Mutating a nanobody against a RelE/ParE family toxin

The target was a type II toxin-antitoxin system RelE/ParE family toxin from Mucilaginibacter, or possibly one domain of it: MKFEIVFSDAAHETFTAIQSQILDKWGKKSVIKFEKRVLKILEIISVSPFIYEAANINVNVRKASVHKNCSCFYKIGETSITVLFFWDNRQEPM

The starting nanobody, numbered sequentially along its chain, was: DVQLQESGGGLVQAGGSLRLSCAASGSISNLFVIGWWRQAPGKEREFVARIVGRTSIYLADSVKGRFTISIDSAENTLALQMNRLKPEDTAVYYCFAKVASEYWGQGTQVTVSS

This is the structural model for those sequences.
Amino acid sequence: MKFEIVFSDAAHETFTAIQSQILDKWGKKSVIKFEKRVLKILEIISVSPFIYEAANINVNVRKASVHKNCSCFYKIGETSITVLFFWDNRQEPM
Amino acid sequence: DVQLQESGGGLVQAGGSLRLSCAASGSISNLFVIGWWRQAPGKEREFVARIVGRTSIYLADSVKGRFTISIDSAENTLALQMNRLKPEDTAVYYCFAKVASEYWGQGTQVTVSS
Repeated sequence: MKFEIVFSDAAHETFTAIQSQILDKWGKKSVIKFEKRVLKILEIISVSPFIYEAANINVNVRKASVHKNCSCFYKIGETSITVLFFWDNRQEPM
Repeated sequence: DVQLQESGGGLVQAGGSLRLSCAASGSISNLFVIGWWRQAPGKEREFVARIVGRTSIYLADSVKGRFTISIDSAENTLALQMNRLKPEDTAVYYCFAKVASEYWGQGTQVTVSS
């Protein structure tokens, strides 16, 4: 069974911010790699939503590592998964 | 499931313009990758343009400077503005989307005559 994936506004905003940072520091090829990693995570969580660690007390909020410097936070609902935001791991977690 | 439907194809003279639209059954802003591919007779389907995460725009080298991809949030459509069309742009154009699964439209024919 596949879960539907929905992006929050914060997920779009934080994705764009991290994408811009990657472009500035490492160029377009690195942006493309980042985008592919995110797509892979979306495929994985749509089938196995609990595969990544719980992010806090609420076990339905999970944290997936996109790469060593970036995490994807998402919430598991009844029929859908909401991508909440992306986070630069060099900053303090929320 | 996301359902995609293209429109705006047709016959146009070389040097002309066409605007393709793709309507989505759900909110287009929830589609992580949205874009256009095309298939000319006797050729494999090839990439034309895409938007990733609402902001990253990618265009094939063959269409850079001539084609523009955009989202119309009010109409919930993806658009492809095609300018300075060439006979080699003749193809069936497919709307494409991806989040976890891939979704394809039925295609719309674009024919560019000299």

All structures and outcomes here were predicted computationally, and none was checked by experiment.

The first round changed the binder's asparagine 30 to tryptophan and serine 56 to leucine, and predicted binding was far lower than for the starting design. Asn30 had only grazed the target strand from Ile5 to Phe7, while Ser56 had hydrogen bonded to target Gln19 and Glu35, which a leucine side chain cannot do. The variant could not be placed reliably on the target, and both mutations were dropped.

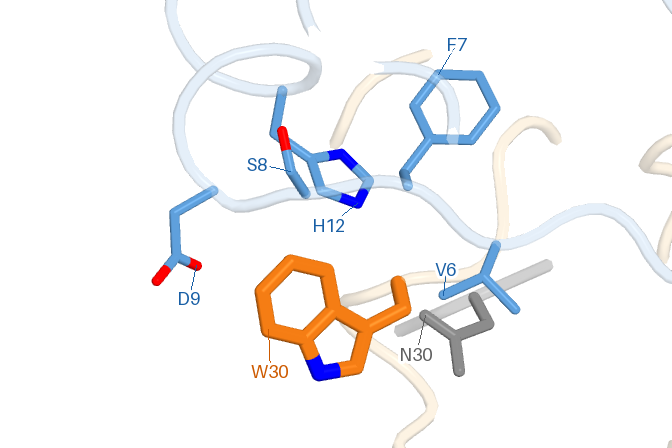
Asparagine 30 to tryptophan near target Val6, Phe7 and His12, with the old side chain gray, the new one orange and target residues blue. Only one of the repeated predictions is pictured each time, with dashes for its possible hydrogen bonds; some don't hold up in repeat predictions, and the text doesn't count them.

Phenylalanine 32 to isoleucine, in the second round, was expected to raise affinity. Phe32, in the binder's CDR1 loop, had rested against a hydrophobic patch of target Phe7, Phe15, Val38, Leu39 and Leu42. The smaller isoleucine reached only Phe7 and Leu39, but the backbone of binder Val52 gained a hydrogen bond to target Gln19, perhaps because the binder settled differently. This became the best design so far.

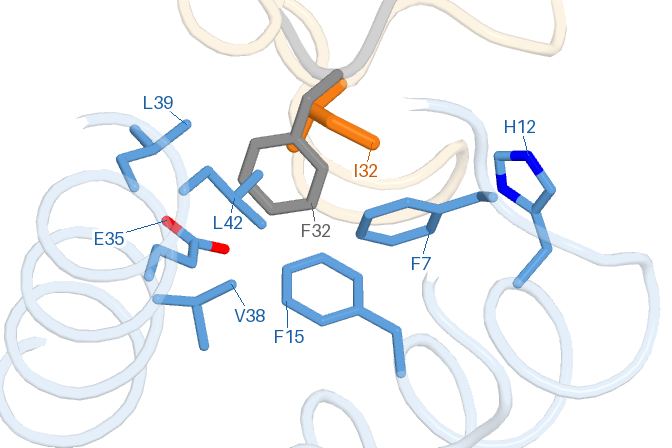
Phenylalanine 32 to isoleucine among target Phe7, Phe15, Leu39 and Leu42.

The third round's model suggested that valine 33 to leucine with valine 99 to proline greatly loosened binding. Binder Pro99 kept the contact with target Ile5, but Leu33 only brushed target Leu39, where valine had packed, and binder Ile32 lost Leu39 too. Poorer cover of that hydrophobic side chain may have been the cost, and the pair was discarded.

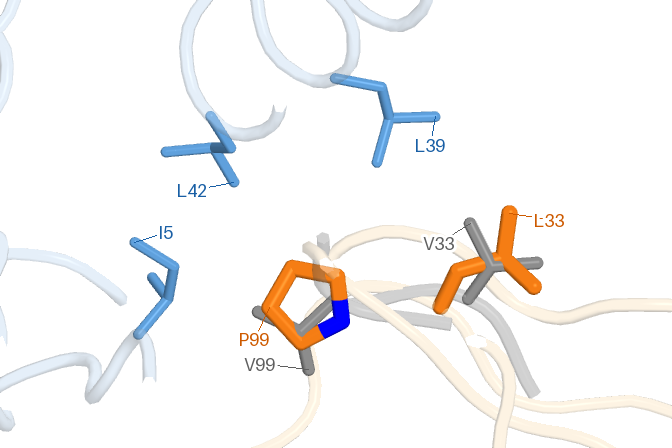
Valine 33 to leucine and valine 99 to proline beside target Ile5, Leu39 and Leu42.

With arginine 54 to leucine and valine 99 to glycine, the predicted interaction suffered badly. Binder Arg54 had lain against target His12 and hydrogen bonded to it, and Val99 had covered target Ile5. Leucine cannot make that bond and glycine has no side chain to pack, but no dependable complex emerged to show which mattered. Neither was kept.

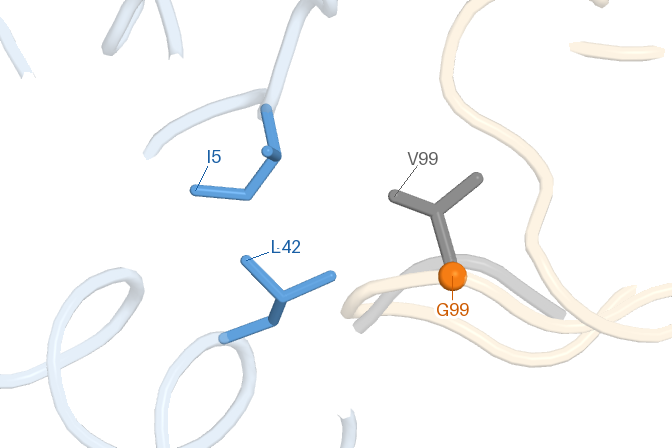
Valine 99 to glycine beside target Ile5 and Leu42.

For arginine 54 to histidine with serine 56 to histidine, computed binding was far lower, and the variant was set aside. Its position on the target was uncertain. A bulky ring may have fitted poorly where the small binder Ser56 had bridged target Gln19 and Glu35, though the change facing target His12 could also have contributed.

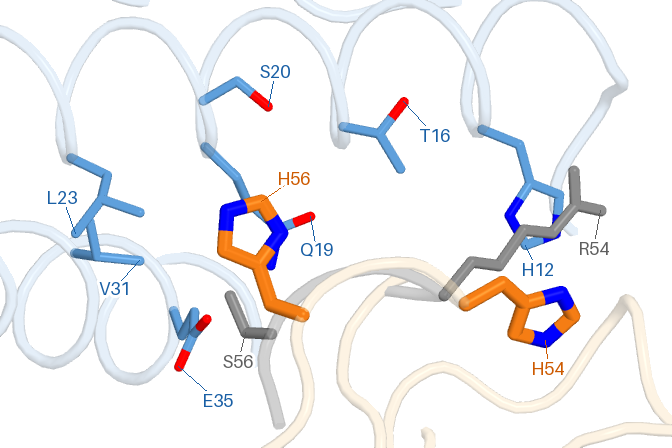
Arginine 54 and serine 56, each changed to histidine, near target His12, Gln19 and Glu35.

In the sixth round, isoleucine 32 to phenylalanine with valine 99 to threonine was expected to raise affinity. Binder Phe32 regained the broad hydrophobic patch, and Thr99 stayed against target Ile5. Binder Asn30 now packed against target Val6 and hydrogen bonded to the backbone of Phe7. This new best design so far differed from the start only by Thr99, so the net gain belonged to threonine, perhaps through better seating along the target strand.

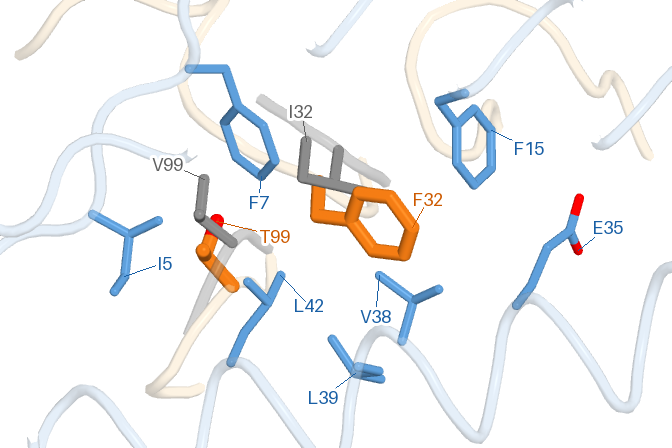
Isoleucine 32 to phenylalanine and valine 99 to threonine with target Ile5, Phe7, Phe15 and Leu39.

Modeling suggested that arginine 54 to alanine with alanine 100 to serine loosened binding sharply against that design. Binder Ser100 gained a backbone hydrogen bond to target Lys2, but Ala54 lost hold of target His12, and binder Thr55 shifted from target Phe15 and Gln19 to Thr16. The losses along this helix probably outweighed the new bond, and both mutations were dropped.

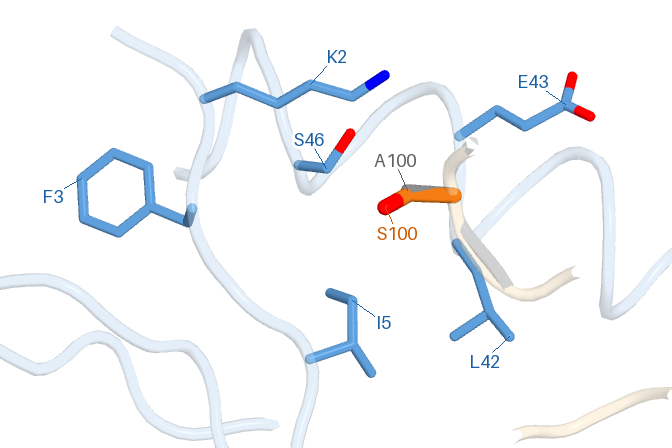
Alanine 100 to serine near target Lys2, Ile5 and Glu43.

When valine 52 went to arginine and threonine 99 to isoleucine, the modeled interaction suffered heavily, and neither was retained. The binder sat in a different orientation, with Ile99 against target Glu35 and Leu39 instead of Ile5. Although binder Val52 had touched Glu35, arginine formed no salt bridge or other lasting contact, so a nearby opposite charge was no guarantee of pairing.

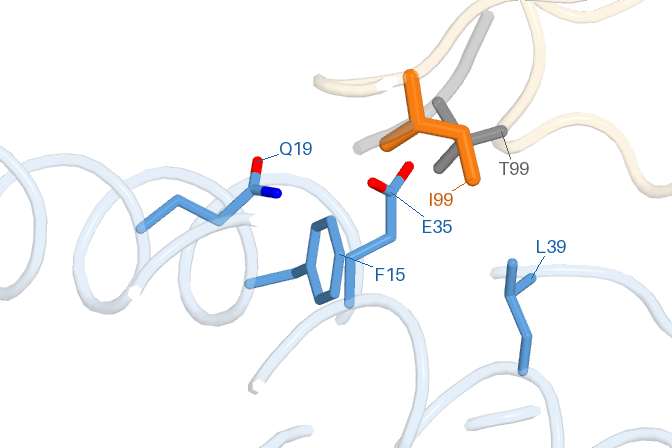
Threonine 99 to isoleucine near target Glu35 and Leu39, with the earlier binder overlaid on the variant's pose.

For phenylalanine 32 to tyrosine with glycine 53 to proline, predicted binding was far lower, with no trustworthy arrangement of the complex. Tyrosine may have pushed a hydroxyl into the target's hydrophobic patch, or proline may have strained the binder's CDR2 loop beside target His12 and Phe15. The pair was rejected.

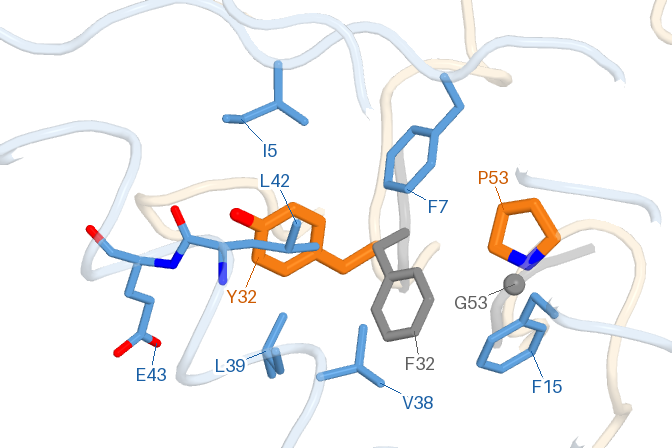
Phenylalanine 32 to tyrosine and glycine 53 to proline, overlaid on the earlier design's pose, near target Phe7, Phe15 and Leu39.

In the tenth round, threonine 55 to glutamine with alanine 100 to tyrosine was expected to lower affinity. Binder Gln55 gave up target Phe15 but hydrogen bonded to Gln19, Ser20 and the Thr16 backbone, while Tyr100 spread over target Lys2, Glu4, Ile5 and Ser46. These richer contacts did not explain the decline, and the mutations were left behind.

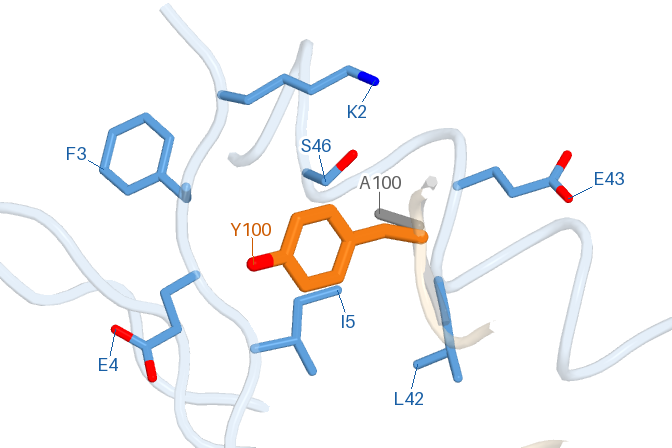
Alanine 100 to tyrosine with target Lys2, Glu4, Ile5 and Ser46.

The next prediction suggested that arginine 54 to threonine with tyrosine 58 to isoleucine greatly loosened binding. Binder Tyr58 had lain across target Lys28, Ile32 and Glu35 and hydrogen bonded to Glu35. The shorter replacements plausibly weakened both this site and the one at target His12, but the structure was too uncertain to tell. Neither went forward.

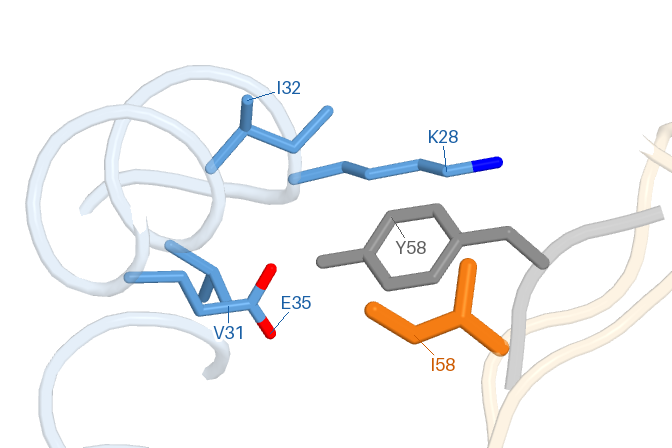
Tyrosine 58 to isoleucine beside target Lys28, Ile32 and Glu35.

With valine 52 to glutamate and threonine 55 to glutamine, the computed interaction suffered severely, and the variant was discarded. No reliable binding geometry was found. Binder Val52 had sat against target Glu35, so glutamate there may have been repelled, although its effect was not separated from that of Gln55.

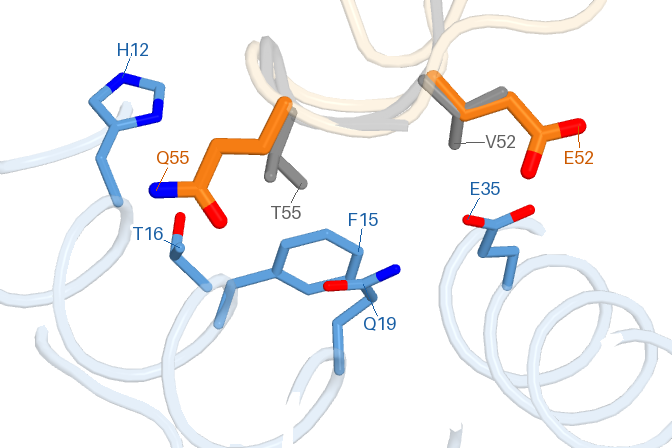
Valine 52 to glutamate and threonine 55 to glutamine, overlaid on the earlier design's pose, near target Phe15, Gln19 and Glu35.

For glycine 53 to methionine with isoleucine 57 to threonine, predicted binding was higher. Binder Gly53 had scarcely reached target His12 and Phe15, whereas Met53 packed against both and against Phe7. Binder Thr57 only skimmed target Lys28. Filling the space among the aromatic rings with a flexible, nonpolar side chain seemed the likelier cause, but neither mutation was tested alone. Both joined the best design so far.

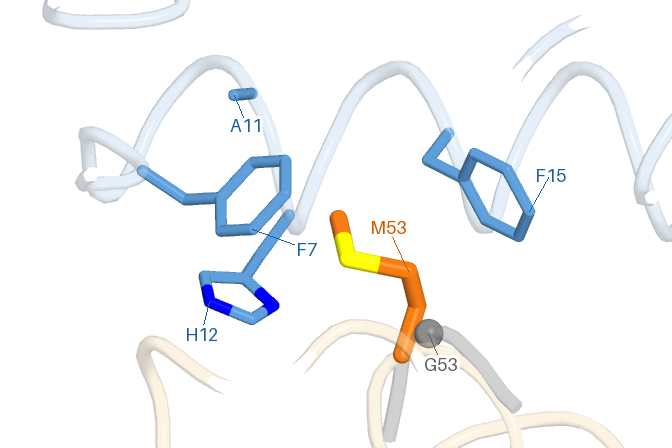
Glycine 53 to methionine among target Phe7, Ala11, His12 and Phe15.

Serine 56 to aspartate with tyrosine 58 to phenylalanine was expected to lower affinity relative to that design. Binder Asp56 kept a hydrogen bond to target Gln19 and gained a salt bridge to Lys28, but brought its negative charge close to Glu35. Binder Phe58 preserved the ring packing. Both positions lost their hydrogen bonds to Glu35, which together with the repulsion probably outweighed the salt bridge. The pair was dropped.

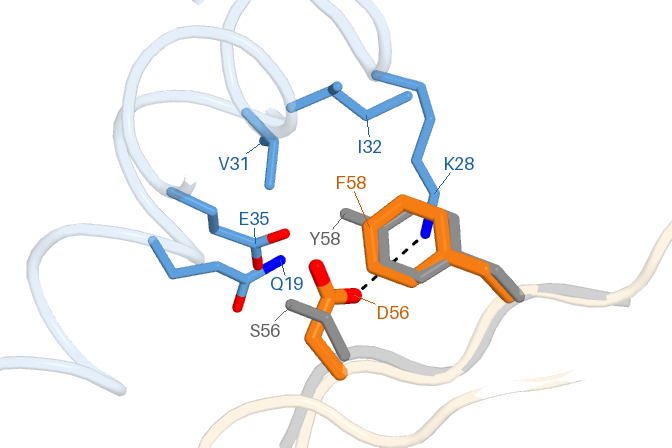
Serine 56 to aspartate and tyrosine 58 to phenylalanine near target Gln19, Lys28 and Glu35.

In the fifteenth round, modeling suggested that phenylalanine 32 to tyrosine with tyrosine 58 to histidine loosened binding drastically, so neither was kept. As with the earlier Tyr32 variant, the binder found no convincing placement. That fitted the idea that the target's hydrophobic patch disfavored a hydroxyl, though binder Tyr58 was lost at the same time.

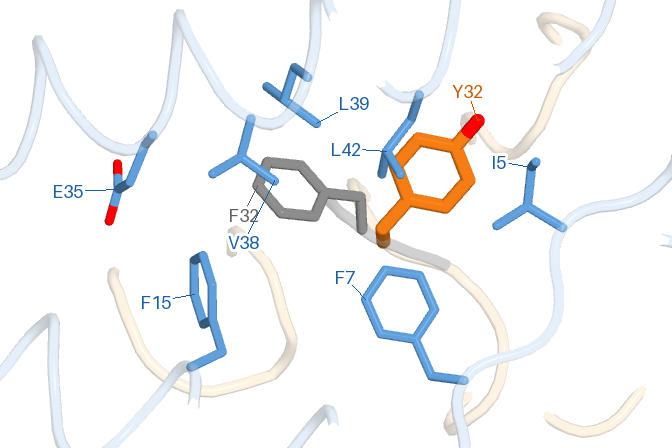
Phenylalanine 32 to tyrosine among target Phe7, Phe15, Val38 and Leu42.

With tyrosine 58 to glutamate alone, the predicted interaction suffered. Binder Glu58 still touched target Lys28 but lost Ile32 and Glu35. A new salt bridge from binder Arg50 to target Glu35 apparently could not replace the ring and its hydroxyl, and tyrosine stayed.

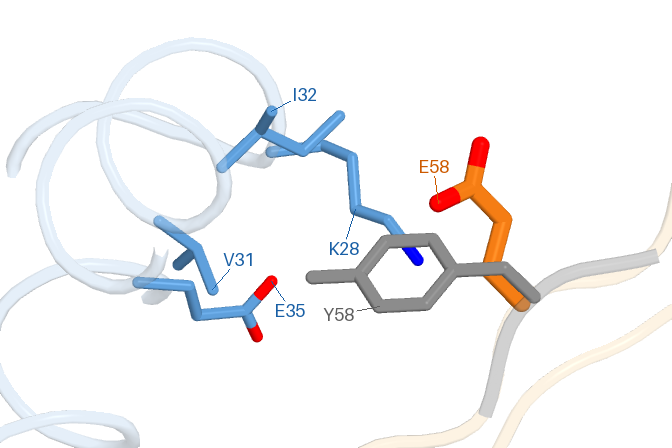
Tyrosine 58 to glutamate beside target Lys28, Ile32 and Glu35.

For serine 101 to glutamine, computed binding held about steady. The binder traded a hydrogen bond to target Lys2 for packing against the same residue, seemingly an even exchange, and serine was retained.

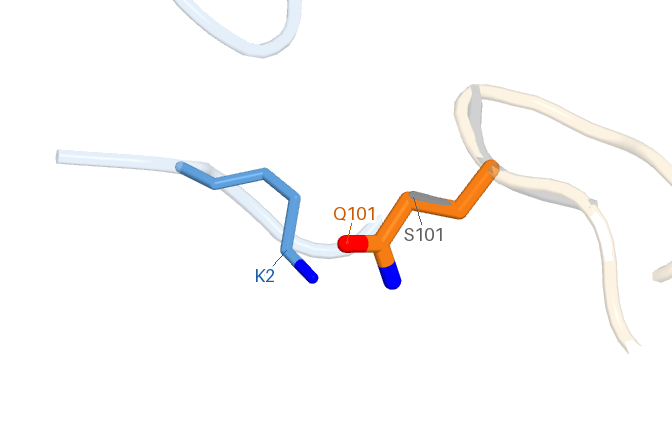
Serine 101 to glutamine beside target Lys2.

Methionine 53 to leucine with arginine 54 to leucine was expected to leave affinity roughly intact. Binder Leu53 covered target Phe7, His12 and Phe15 as methionine had, and Leu54 lay against His12 without the hydrogen bond. Arginine was therefore dispensable here, and earlier losses involving it may have reflected the accompanying mutations or the lack of a side chain at position 53. The best design so far was unchanged.

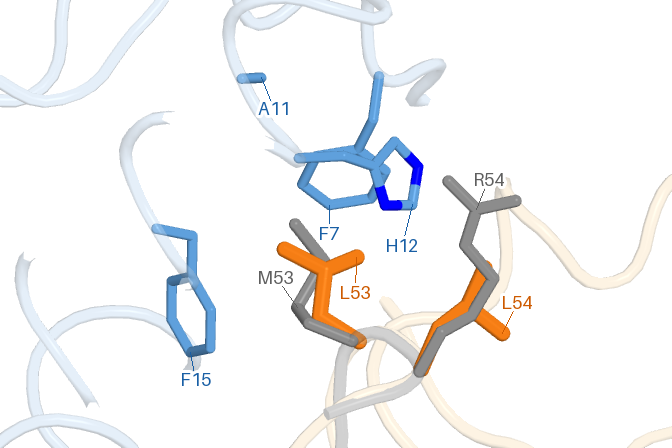
Methionine 53 and arginine 54, each changed to leucine, near target Phe7, His12 and Phe15.

The modeled complex suggested that tyrosine 58 to aspartate loosened binding. Binder Asp58 formed a salt bridge with target Lys28, but the ring's packing vanished, as did the hydrogen bonds from binder positions 56 and 58 to target Glu35. Binder Arg50 again paired with Glu35, apparently without making up the loss, and the mutation was rejected.

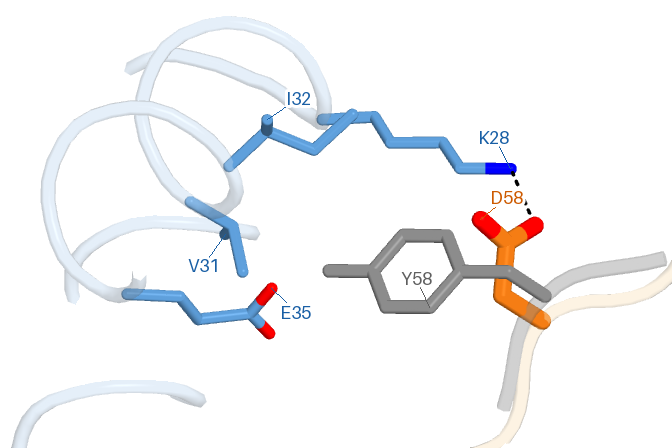
Tyrosine 58 to aspartate beside target Lys28, Ile32 and Glu35.

The best design overall came from the thirteenth round and carried glycine 53 to methionine, isoleucine 57 to threonine and valine 99 to threonine. It was predicted to bind far better than the start, with a confidently modeled interface. Its sequence was: DVQLQESGGGLVQAGGSLRLSCAASGSISNLFVIGWWRQAPGKEREFVARIVMRTSTYLADSVKGRFTISIDSAENTLALQMNRLKPEDTAVYYCFAKTASEYWGQGTQVTVSS

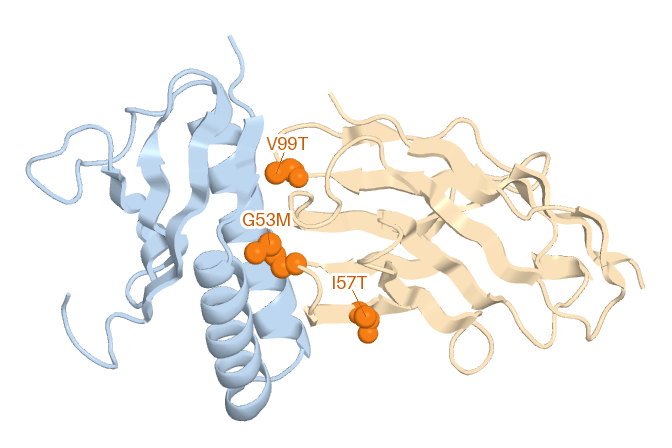
The final complex, with the target pale blue, the binder pale orange and side chains that differ from the start as orange spheres.

Overall, the predictions favored nonpolar binder side chains over target Phe7, Phe15 and Leu39: phenylalanine or isoleucine at position 32, and methionine or leucine at 53, which was only tried alongside Thr57. Position 54 did best when long enough to lie against target His12, and threonine suited position 99 beside target Ile5. Around target Gln19 and Glu35, they favored keeping the binder's compact Val52, small hydrogen-bonding Ser56 and aromatic Tyr58, while position 101 tolerated glutamine. They disfavored acidic residues at 58 and, on the weaker evidence of paired mutations, charge at 52, bulk or negative charge at 56, and tyrosine at 32.